Client: This site on the mannitol-specific phosphotransferase enzyme IIA component mixes oily side chains with histidines and charged groups. How does a binder cover the greasy parts without leaving polar neighbours stranded?
Target sequence: MNISNECTYFNLDSMQKMEAIKLAGEKLLENGFIEEAYIQSMLDKEKTDLTYIGNGIAIPHGLNDAKQYVKKSGIVLLHFPEGIDYDENKVFLMIGIAGKDDDHLEILQDIAIKLSEMDFVNSLLSSETKEEFITLFNS
Starting minibinder, 70 residues: QEEEEEEDDDGMTEAELRRRYKKMLKMIKKILYVYFSDDGGDEEDEEEFEKLMKRIEKAIKRRIERRARQ

Co-folded model of the target and the binder:
């Protein structure tokens, strides 16, 4: 899967957890992946089930019944070099996910494989430029 | 000796490769649990989880075998 420059938000200032999740939803909306109603579902999901997956990474996404608000599957990447407080953890990479139909399985497969390698994650988070970050993610 | 003492050399042992593979699978399983957990054990979600996990295990095996050839 290839991430575009428009879907990558590199070197963001720290902010509150729910603000960051809302920002991820707004960027999914701006890039044509979702209808606005999906954003509230992303917030609702985080209130009931945390989306932190370890290693400084979170994957905010909507509840299953919000798939109807996904226009096409896609992701946005939010990079927080100073980290954001995610309850008792710190998140440096937030991946906002919009998934529907069969497309979401391919996106999840690619993300899961990439993020399962700690050396890859560390290299990605240590990128000095947005172009380097995108190139590594797409490698 | 220590895994790190081998200086990240391409000469990793078979045991080190298996351990790394298992760590990768644990992380992947965590990612999939978080993504599919929105209804707390819905049967459709469990079936999608298992399908995806099998596909990922195959893909990782292929990546590791490919890297071992290079």
């Amino acid at each position: 899967m290839n991430i575009s420059n428009e879907c990558t938000y590199f070197n963001l200032d720290s902010m509150q957890k729910m603000e960051a999740i809302k920002l991820a939803g707004e960027k999914l909306l701006e890039n044509g992946f979702i209808e606005e109603a999906y954003i509230q579902s992303m917030l609702d999901k985080e209130k009931t089930d945390l989306t932190y997956i370890g290693n400084g990474i979170a994957i905010p996404h909507g509840l299953n019944d919000a798939k109807q608000y996904v226009k096409k599957s896609g992701i946005v990447l939010l990079h927080f070099p100073e980290g954001i407080d995610y309850d008792e953890n710190k998140v440096f990479l937030m991946i906002g996910i919009a998934g529907k139909d069969d497309d979401h399985l391919e996106i999840l497969q690619d993300i899961a494989i990439k993020l399962s390698e700690m050396d890859f994650v560390n290299s990605l988070l240590s990128s000095e430029t947005k172009e380097e970050f995108i190139t590594l993610f797409n490698s | 000796q220590e895994e790190e003492e081998e200086e990240d050399d391409d000469g990793m042992t078979e045991a080190e490769l298996r351990r790394r593979y298992k760590k990768m699978l644990k992380m992947i399983k965590k990612i999939l649990y978080v993504y599919f957990s929105d209804d707390g054990g819905d049967e459709e979600d469990e079936e999608e989880f298992e399908k995806l996990m099998k596909r990922i295990e195959k893909a990782i095996k292929r990546r590791i075998e490919r890297r071992a050839r290079q």

Consultant: Its two helices and their connecting loop lie across that mixed surface. Every structure and outcome here is computed, not measured. Each mutant is built on the best design so far and compared with it.

Client: Take binder edit E48Q. The glutamate, in the second helix, only grazes target H104.

Consultant: Predicted binding is improved, and E48Q is kept. The glutamine lightly touches target D102 and L105. Removing a negative charge near that aspartate may relieve repulsion.

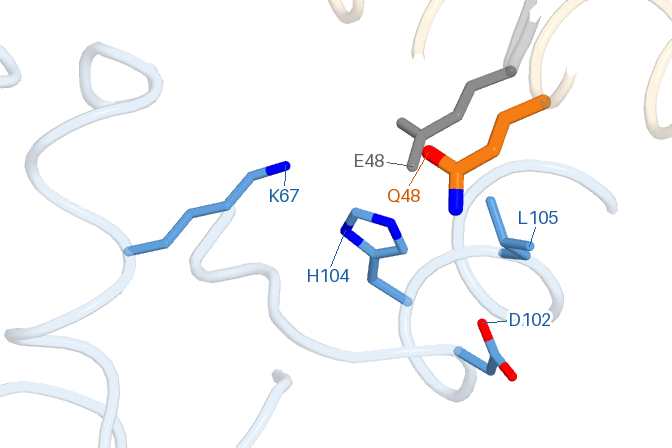
E48Q near target D102, H104 and L105, with the old side chain gray, the new one orange and target residues blue. These views use one predicted model apiece and draw its polar contacts as dashes; some don't hold up in repeat predictions, and the text doesn't count them.

Client: What about K30L, in the first helix, where the lysine rests against target I53?

Consultant: It underperforms in silico, so lysine stays. Leucine still meets target I53, leaving the contacts no help as an explanation. Perhaps a long, unbranched chain fits better here.

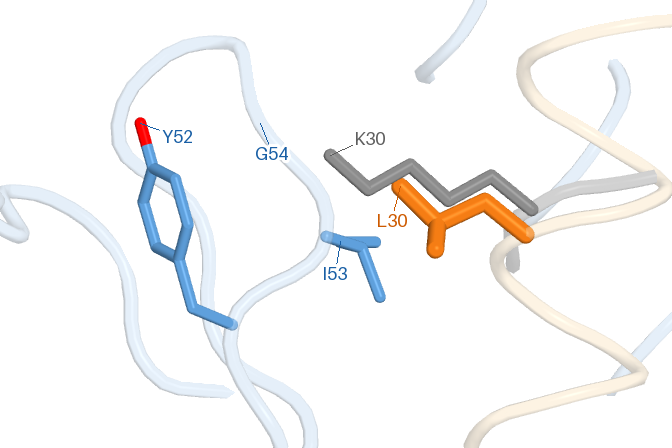
K30L beside target Y52, I53 and G54.

Client: And L32I/L52P? Binder L32 brushes target L108 and A112, while L52, in the second helix, lies against target L105, L108 and Q109.

Consultant: The modelled interaction gets weaker, and the pair is dropped. Isoleucine makes no consistent contact, and proline retains only target L105. Proline also tends to disrupt helices, making it a suspect, though either edit could contribute.

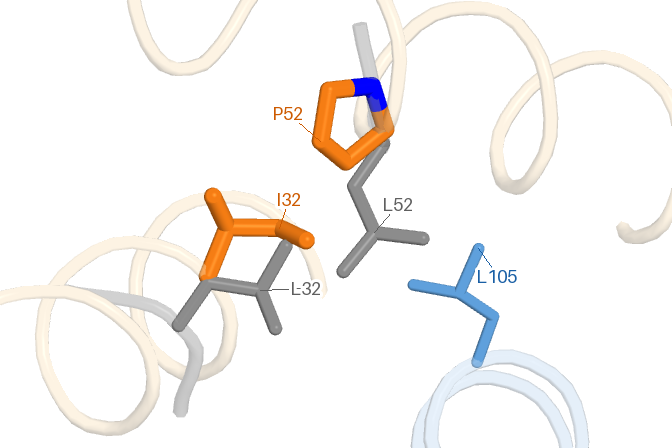
L32I/L52P near target L105, with the old binder overlaid on the new pose.

Client: Consider I28V/L32S/Y35T, all in the first helix. I28 contacts target A112, I113 and S116, and L32 makes its light touch. Y35 nestles against target H61, I97, H104 and L108, hydrogen-bonding to both histidines, with a backbone bond in the case of H61.

Consultant: Predicted binding is reduced, so none is kept. Valine just reaches target A112, serine loses contact, and threonine meets only target H104 and L108, without the hydrogen bonds. Shrinking all these side chains probably leaves the surface poorly filled.

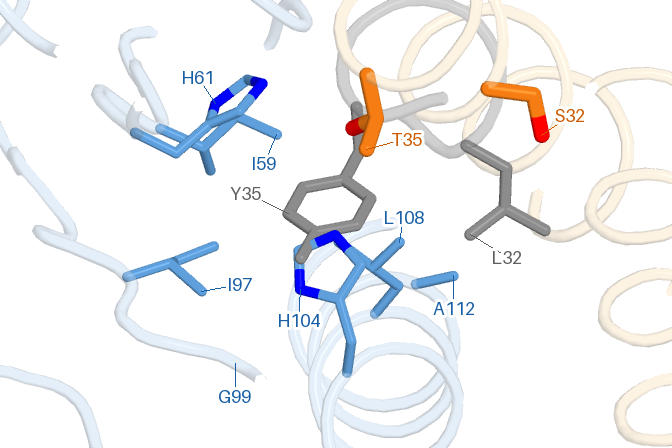
L32S and Y35T near target H61, I97, H104 and L108.

Client: How does I28T/L32F/Y35L fare, replacing the same residues?

Consultant: This mutant also underperforms in silico and is set aside. Threonine skims target A112, and phenylalanine finds no stable partner. Leucine sits against target I59, H61 and L108 but lacks tyrosine's hydrogen bonds. Greasy bulk may be insufficient there, though the edits cannot be separated.

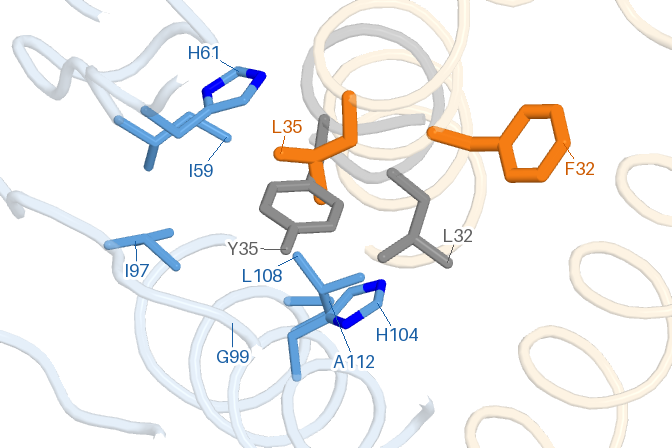
L32F and Y35L near target I59, H61 and L108.

Client: Binder I60, in the second helix, leans on target I113. What does I60Y do?

Consultant: It weakens the modelled interaction, so isoleucine remains. Tyrosine has no lasting target contact, suggesting that its large ring cannot settle where the compact aliphatic chain does.

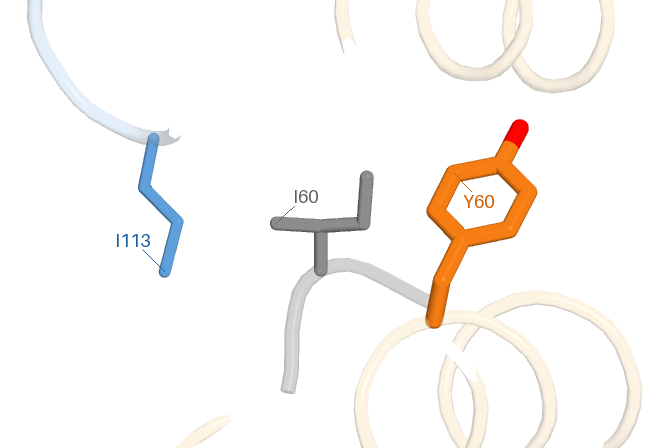
I60Y beside target I113.

Client: Take Q48E/I60V/R67K, along that helix. Q48 grazes target D102 and L105, I60 meets target I113, and binder R67 has no consistent partner.

Consultant: Predicted binding is reduced, and the mutant is discarded. The restored glutamate forms a salt bridge with target K67, but valine hardly reaches target I113, binder I56 loses that contact, and the new lysine stays unengaged. Thinner packing and the returning negative charge may outweigh the bridge.

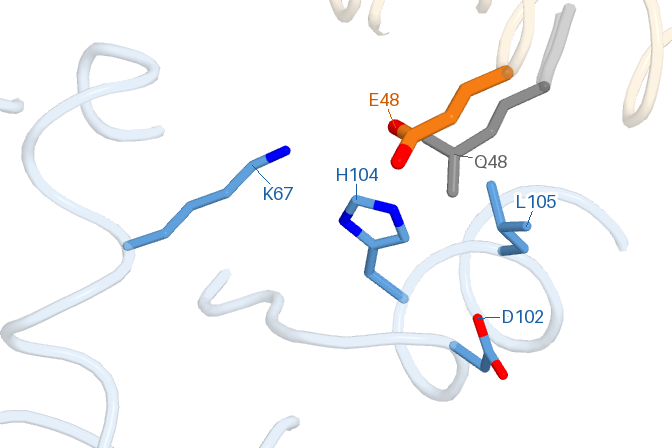
Q48E among target K67, D102, H104 and L105.

Client: What of D38N/Q48M? Loop residue D38 salt-bridges target K45 and hydrogen-bonds to the backbone of target N64. Q48 has its light contacts.

Consultant: Predicted binding is essentially unchanged, so the best design so far stands. Asparagine gives up the loop contacts, while methionine settles against target H104 and L105. A loss and a gain may cancel, or both may matter little.

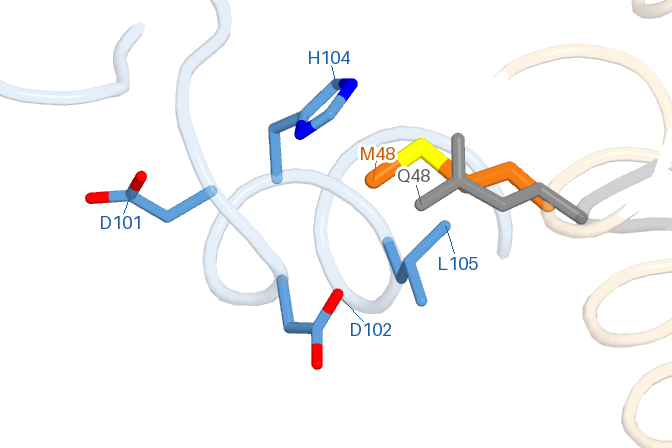
Q48M near target D102, H104 and L105.

Client: And M24L/V34F/Y35Q, in the first helix? M24 touches target S116 and E117. V34 lies against target T51, I53 and I59, with a backbone hydrogen bond to target H61. Y35 sits among the target histidines.

Consultant: The modelled interaction gets much weaker, and nothing is retained. The binder has no reliably predicted placement, so new contacts cannot be read. Crowding by phenylalanine and loss of the tyrosine ring are both plausible causes.

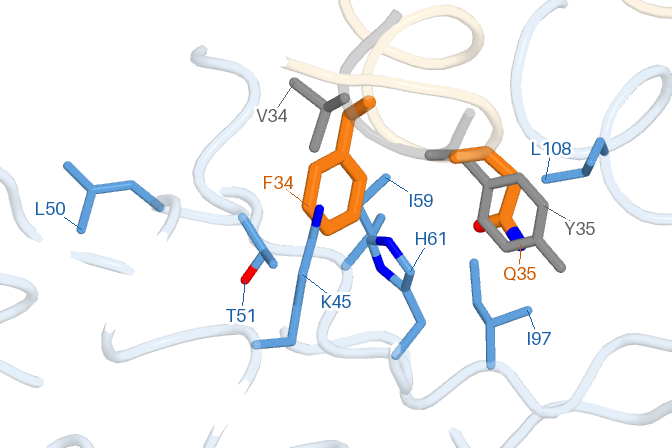
V34F and Y35Q near target T51, I59 and H61, with the mutant overlaid on the earlier design's pose.

Client: How about M27R/K30R/G40A? In the first helix, M27 contacts target I53 and S116, and K30 contacts target I53. G40, in the loop, has no regular partner.

Consultant: This one outperforms in silico, and all three edits carry forward. R27 hydrogen-bonds to the backbone of target S116 and lies against that residue and M118. R30 keeps target I53, and A40 remains unengaged. Arginine's long stem and polar tip may suit this edge, but no edit is isolated.

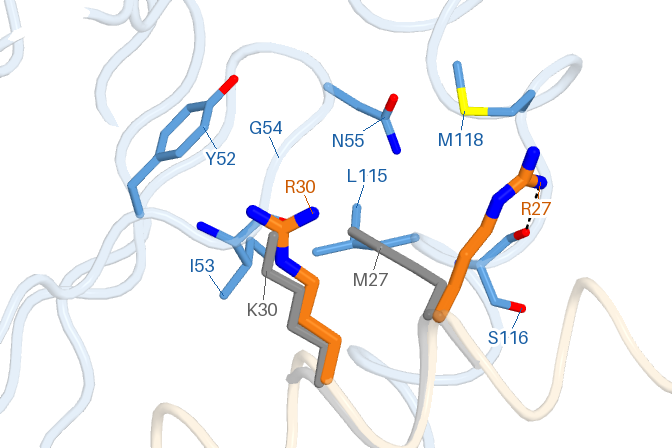
M27R and K30R near target I53, S116 and M118.

Client: Suppose Y35H alone replaces the tyrosine that contacts target H61, I97, H104 and L108.

Consultant: Predicted binding is sharply reduced, so tyrosine stays. The complex no longer has a trustworthy modelled arrangement. Histidine is aromatic but shorter and more polar, and probably cannot reproduce tyrosine's combination of packing and hydrogen bonding. That fits the threonine, leucine and glutamine mutants too.

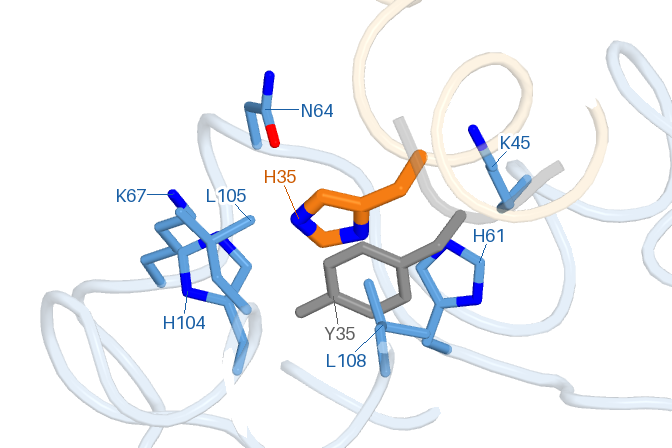
Y35H near target H61, H104 and L108.

Client: What happens with M24R/I28A? M24 now touches target E117, and I28, one turn along, meets target A112, I113 and S116.

Consultant: The modelled interaction gets stronger, making this the best design so far. R24 hydrogen-bonds to target S116 and the backbone of target I113, and rests against target E117. A28 keeps only target A112. Alanine may clear room for arginine, though their separate contributions are unknown.

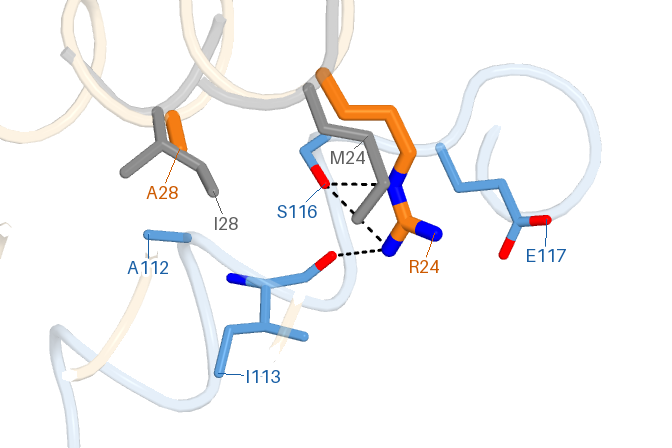
M24R and I28A beside target A112, I113, S116 and E117.

Client: Next is L32Q. That leucine only brushes target L108 and A112.

Consultant: It underperforms in silico by a wide margin and is dropped. Glutamine has no persistent target contact, but losing so light a touch hardly explains the drop. Leucine may support the binder's own helix packing, consistent with isoleucine, serine and phenylalanine all appearing in mutants with weaker predictions.

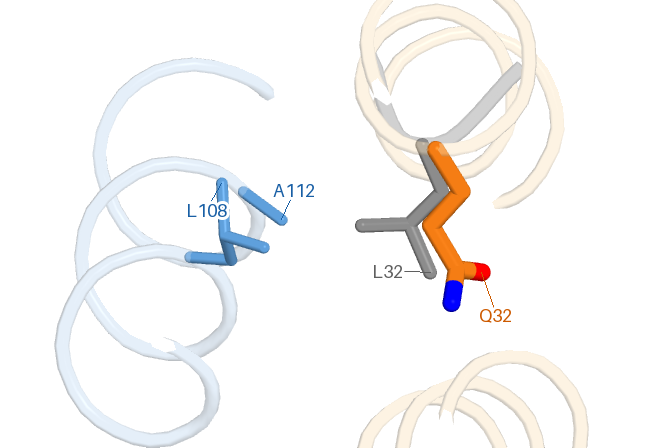
L32Q near target L108 and A112.

Client: Consider R24H/I31L/I56T. R24 has its hydrogen bonds to target I113 and S116. I31, in the first helix, contacts target I53 and A112, and I56, in the second, contacts target Q109 and I113.

Consultant: Predicted binding is reduced, so the set is left behind. Leucine adds target I59 and I111, but histidine loses the hydrogen bonds and threonine only skims its partners. Those losses may outweigh the broader packing.

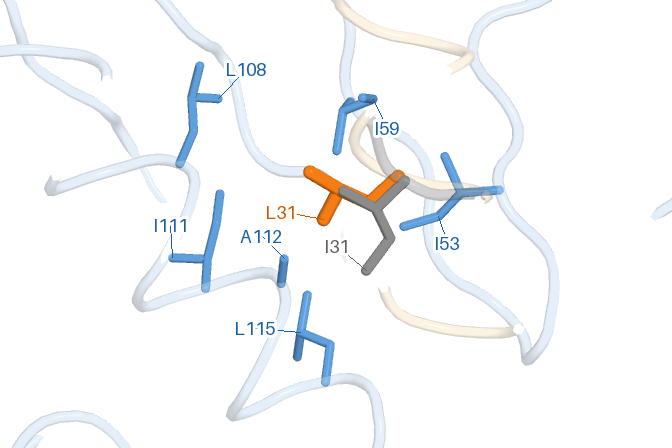
I31L among target I53, I59, I111 and A112.

Client: And R24H by itself, replacing that same hydrogen-bonding arginine?

Consultant: The modelled interaction again gets weaker, and arginine remains. Histidine still touches target S116 and E117 without hydrogen-bonding, as methionine did earlier. Arginine's reach and hydrogen-bond donors probably matter here. This edit could account for the previous result, leaving I31L unresolved.

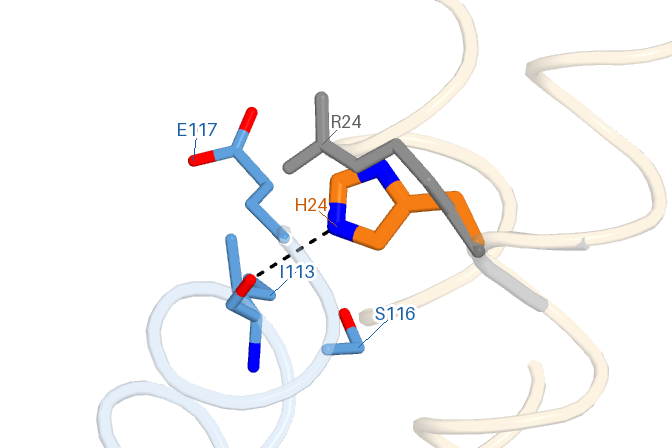
R24H beside target I113, S116 and E117.

Client: What about R30M/S37D/R63Q? R30 lies against target I53, loop residue S37 hydrogen-bonds to target K45, and R63, in the second helix, grazes target I113.

Consultant: Predicted binding is improved, and all three are kept. D37 forms a salt bridge with target K45, despite sitting near the like-charged target D49. Methionine, another unbranched chain, retains target I53, and glutamine still grazes target I113. Binder I31 gains target L115, while R27 loses its backbone hydrogen bond. The bridge may help, but the credit belongs to the set.

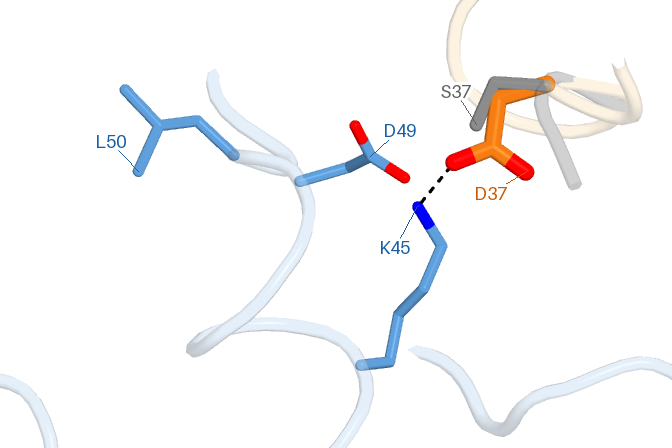
S37D near target K45, D49 and L50.

Client: Take E6S/F36Y/A59T. E6, near the binder's start, has no stable partner. Loop residue F36 meets target L108, and A59, in the second helix, meets target I113.

Consultant: Predicted binding stays about level, and the edits are not adopted. Serine remains unengaged, while tyrosine and threonine keep the old partners. The added hydroxyls apparently bring little. Elsewhere, binder Y35 loses its hydrogen bond to target H104, and binder R67 loses a salt bridge to target E117.

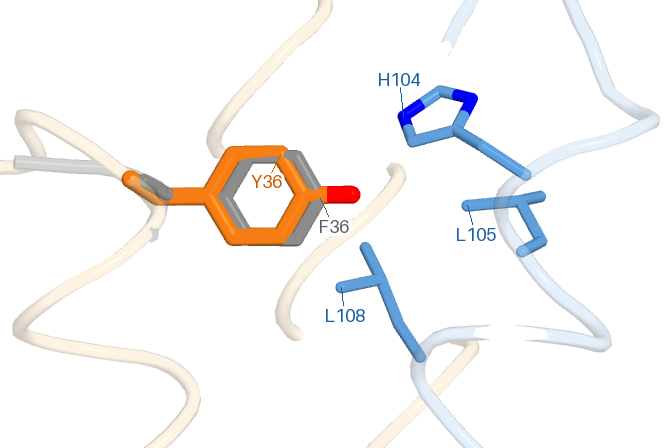
F36Y near target H104, L105 and L108.

Client: Which design comes out best overall?

Consultant: The one carrying M24R/M27R/I28A/K30M/S37D/G40A/E48Q/R63Q. It greatly outperforms the starting design in silico and has a confidently predicted interface.
Final sequence: QEEEEEEDDDGMTEAELRRRYKKRLKRAKMILYVYFDDDAGDEEDEEQFEKLMKRIEKAIKRQIERRARQ

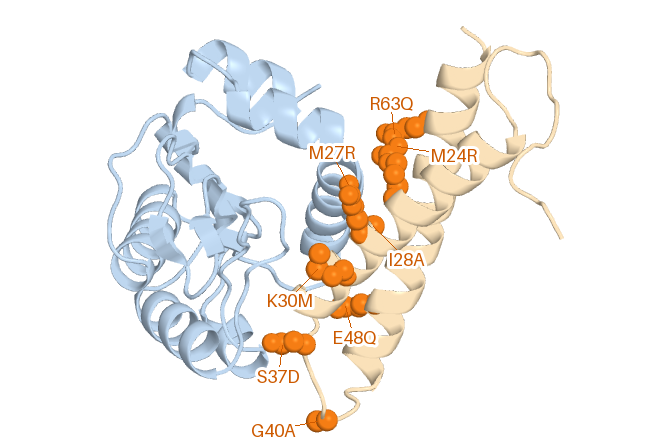
The whole final complex, with the target pale blue, the binder pale orange and side chains that differ from the start as orange spheres.

Client: So what does this target want from a binder?

Consultant: The predictions favor a hydrophobic centre with well-placed polar edges. Binder Y35 supplies a ring and hydrogen bonding among target H61, I97, H104 and L108. Aliphatic I31 and V34 cover the patch around target I53, while L52 and I56 cover target L105, L108, Q109 and I113. Leucine is favored at binder position 32 despite its slight contact, and isoleucine over tyrosine at 60.

At the edges, they favor arginine at binder position 24, alongside a small residue at 28, and a neutral side chain at 48 near target D102. Arginine at 27, an unbranched chain at 30 and aspartate at 37 facing target K45 also look suitable, though each is adopted together with other edits.

The predictions argue most strongly against histidine at binder position 35 and glutamine at 32. They also disfavor other tested replacements for Y35, histidine at 24 and leucine at 30, and, less directly, proline at 52 or smaller side chains at 56 and 60.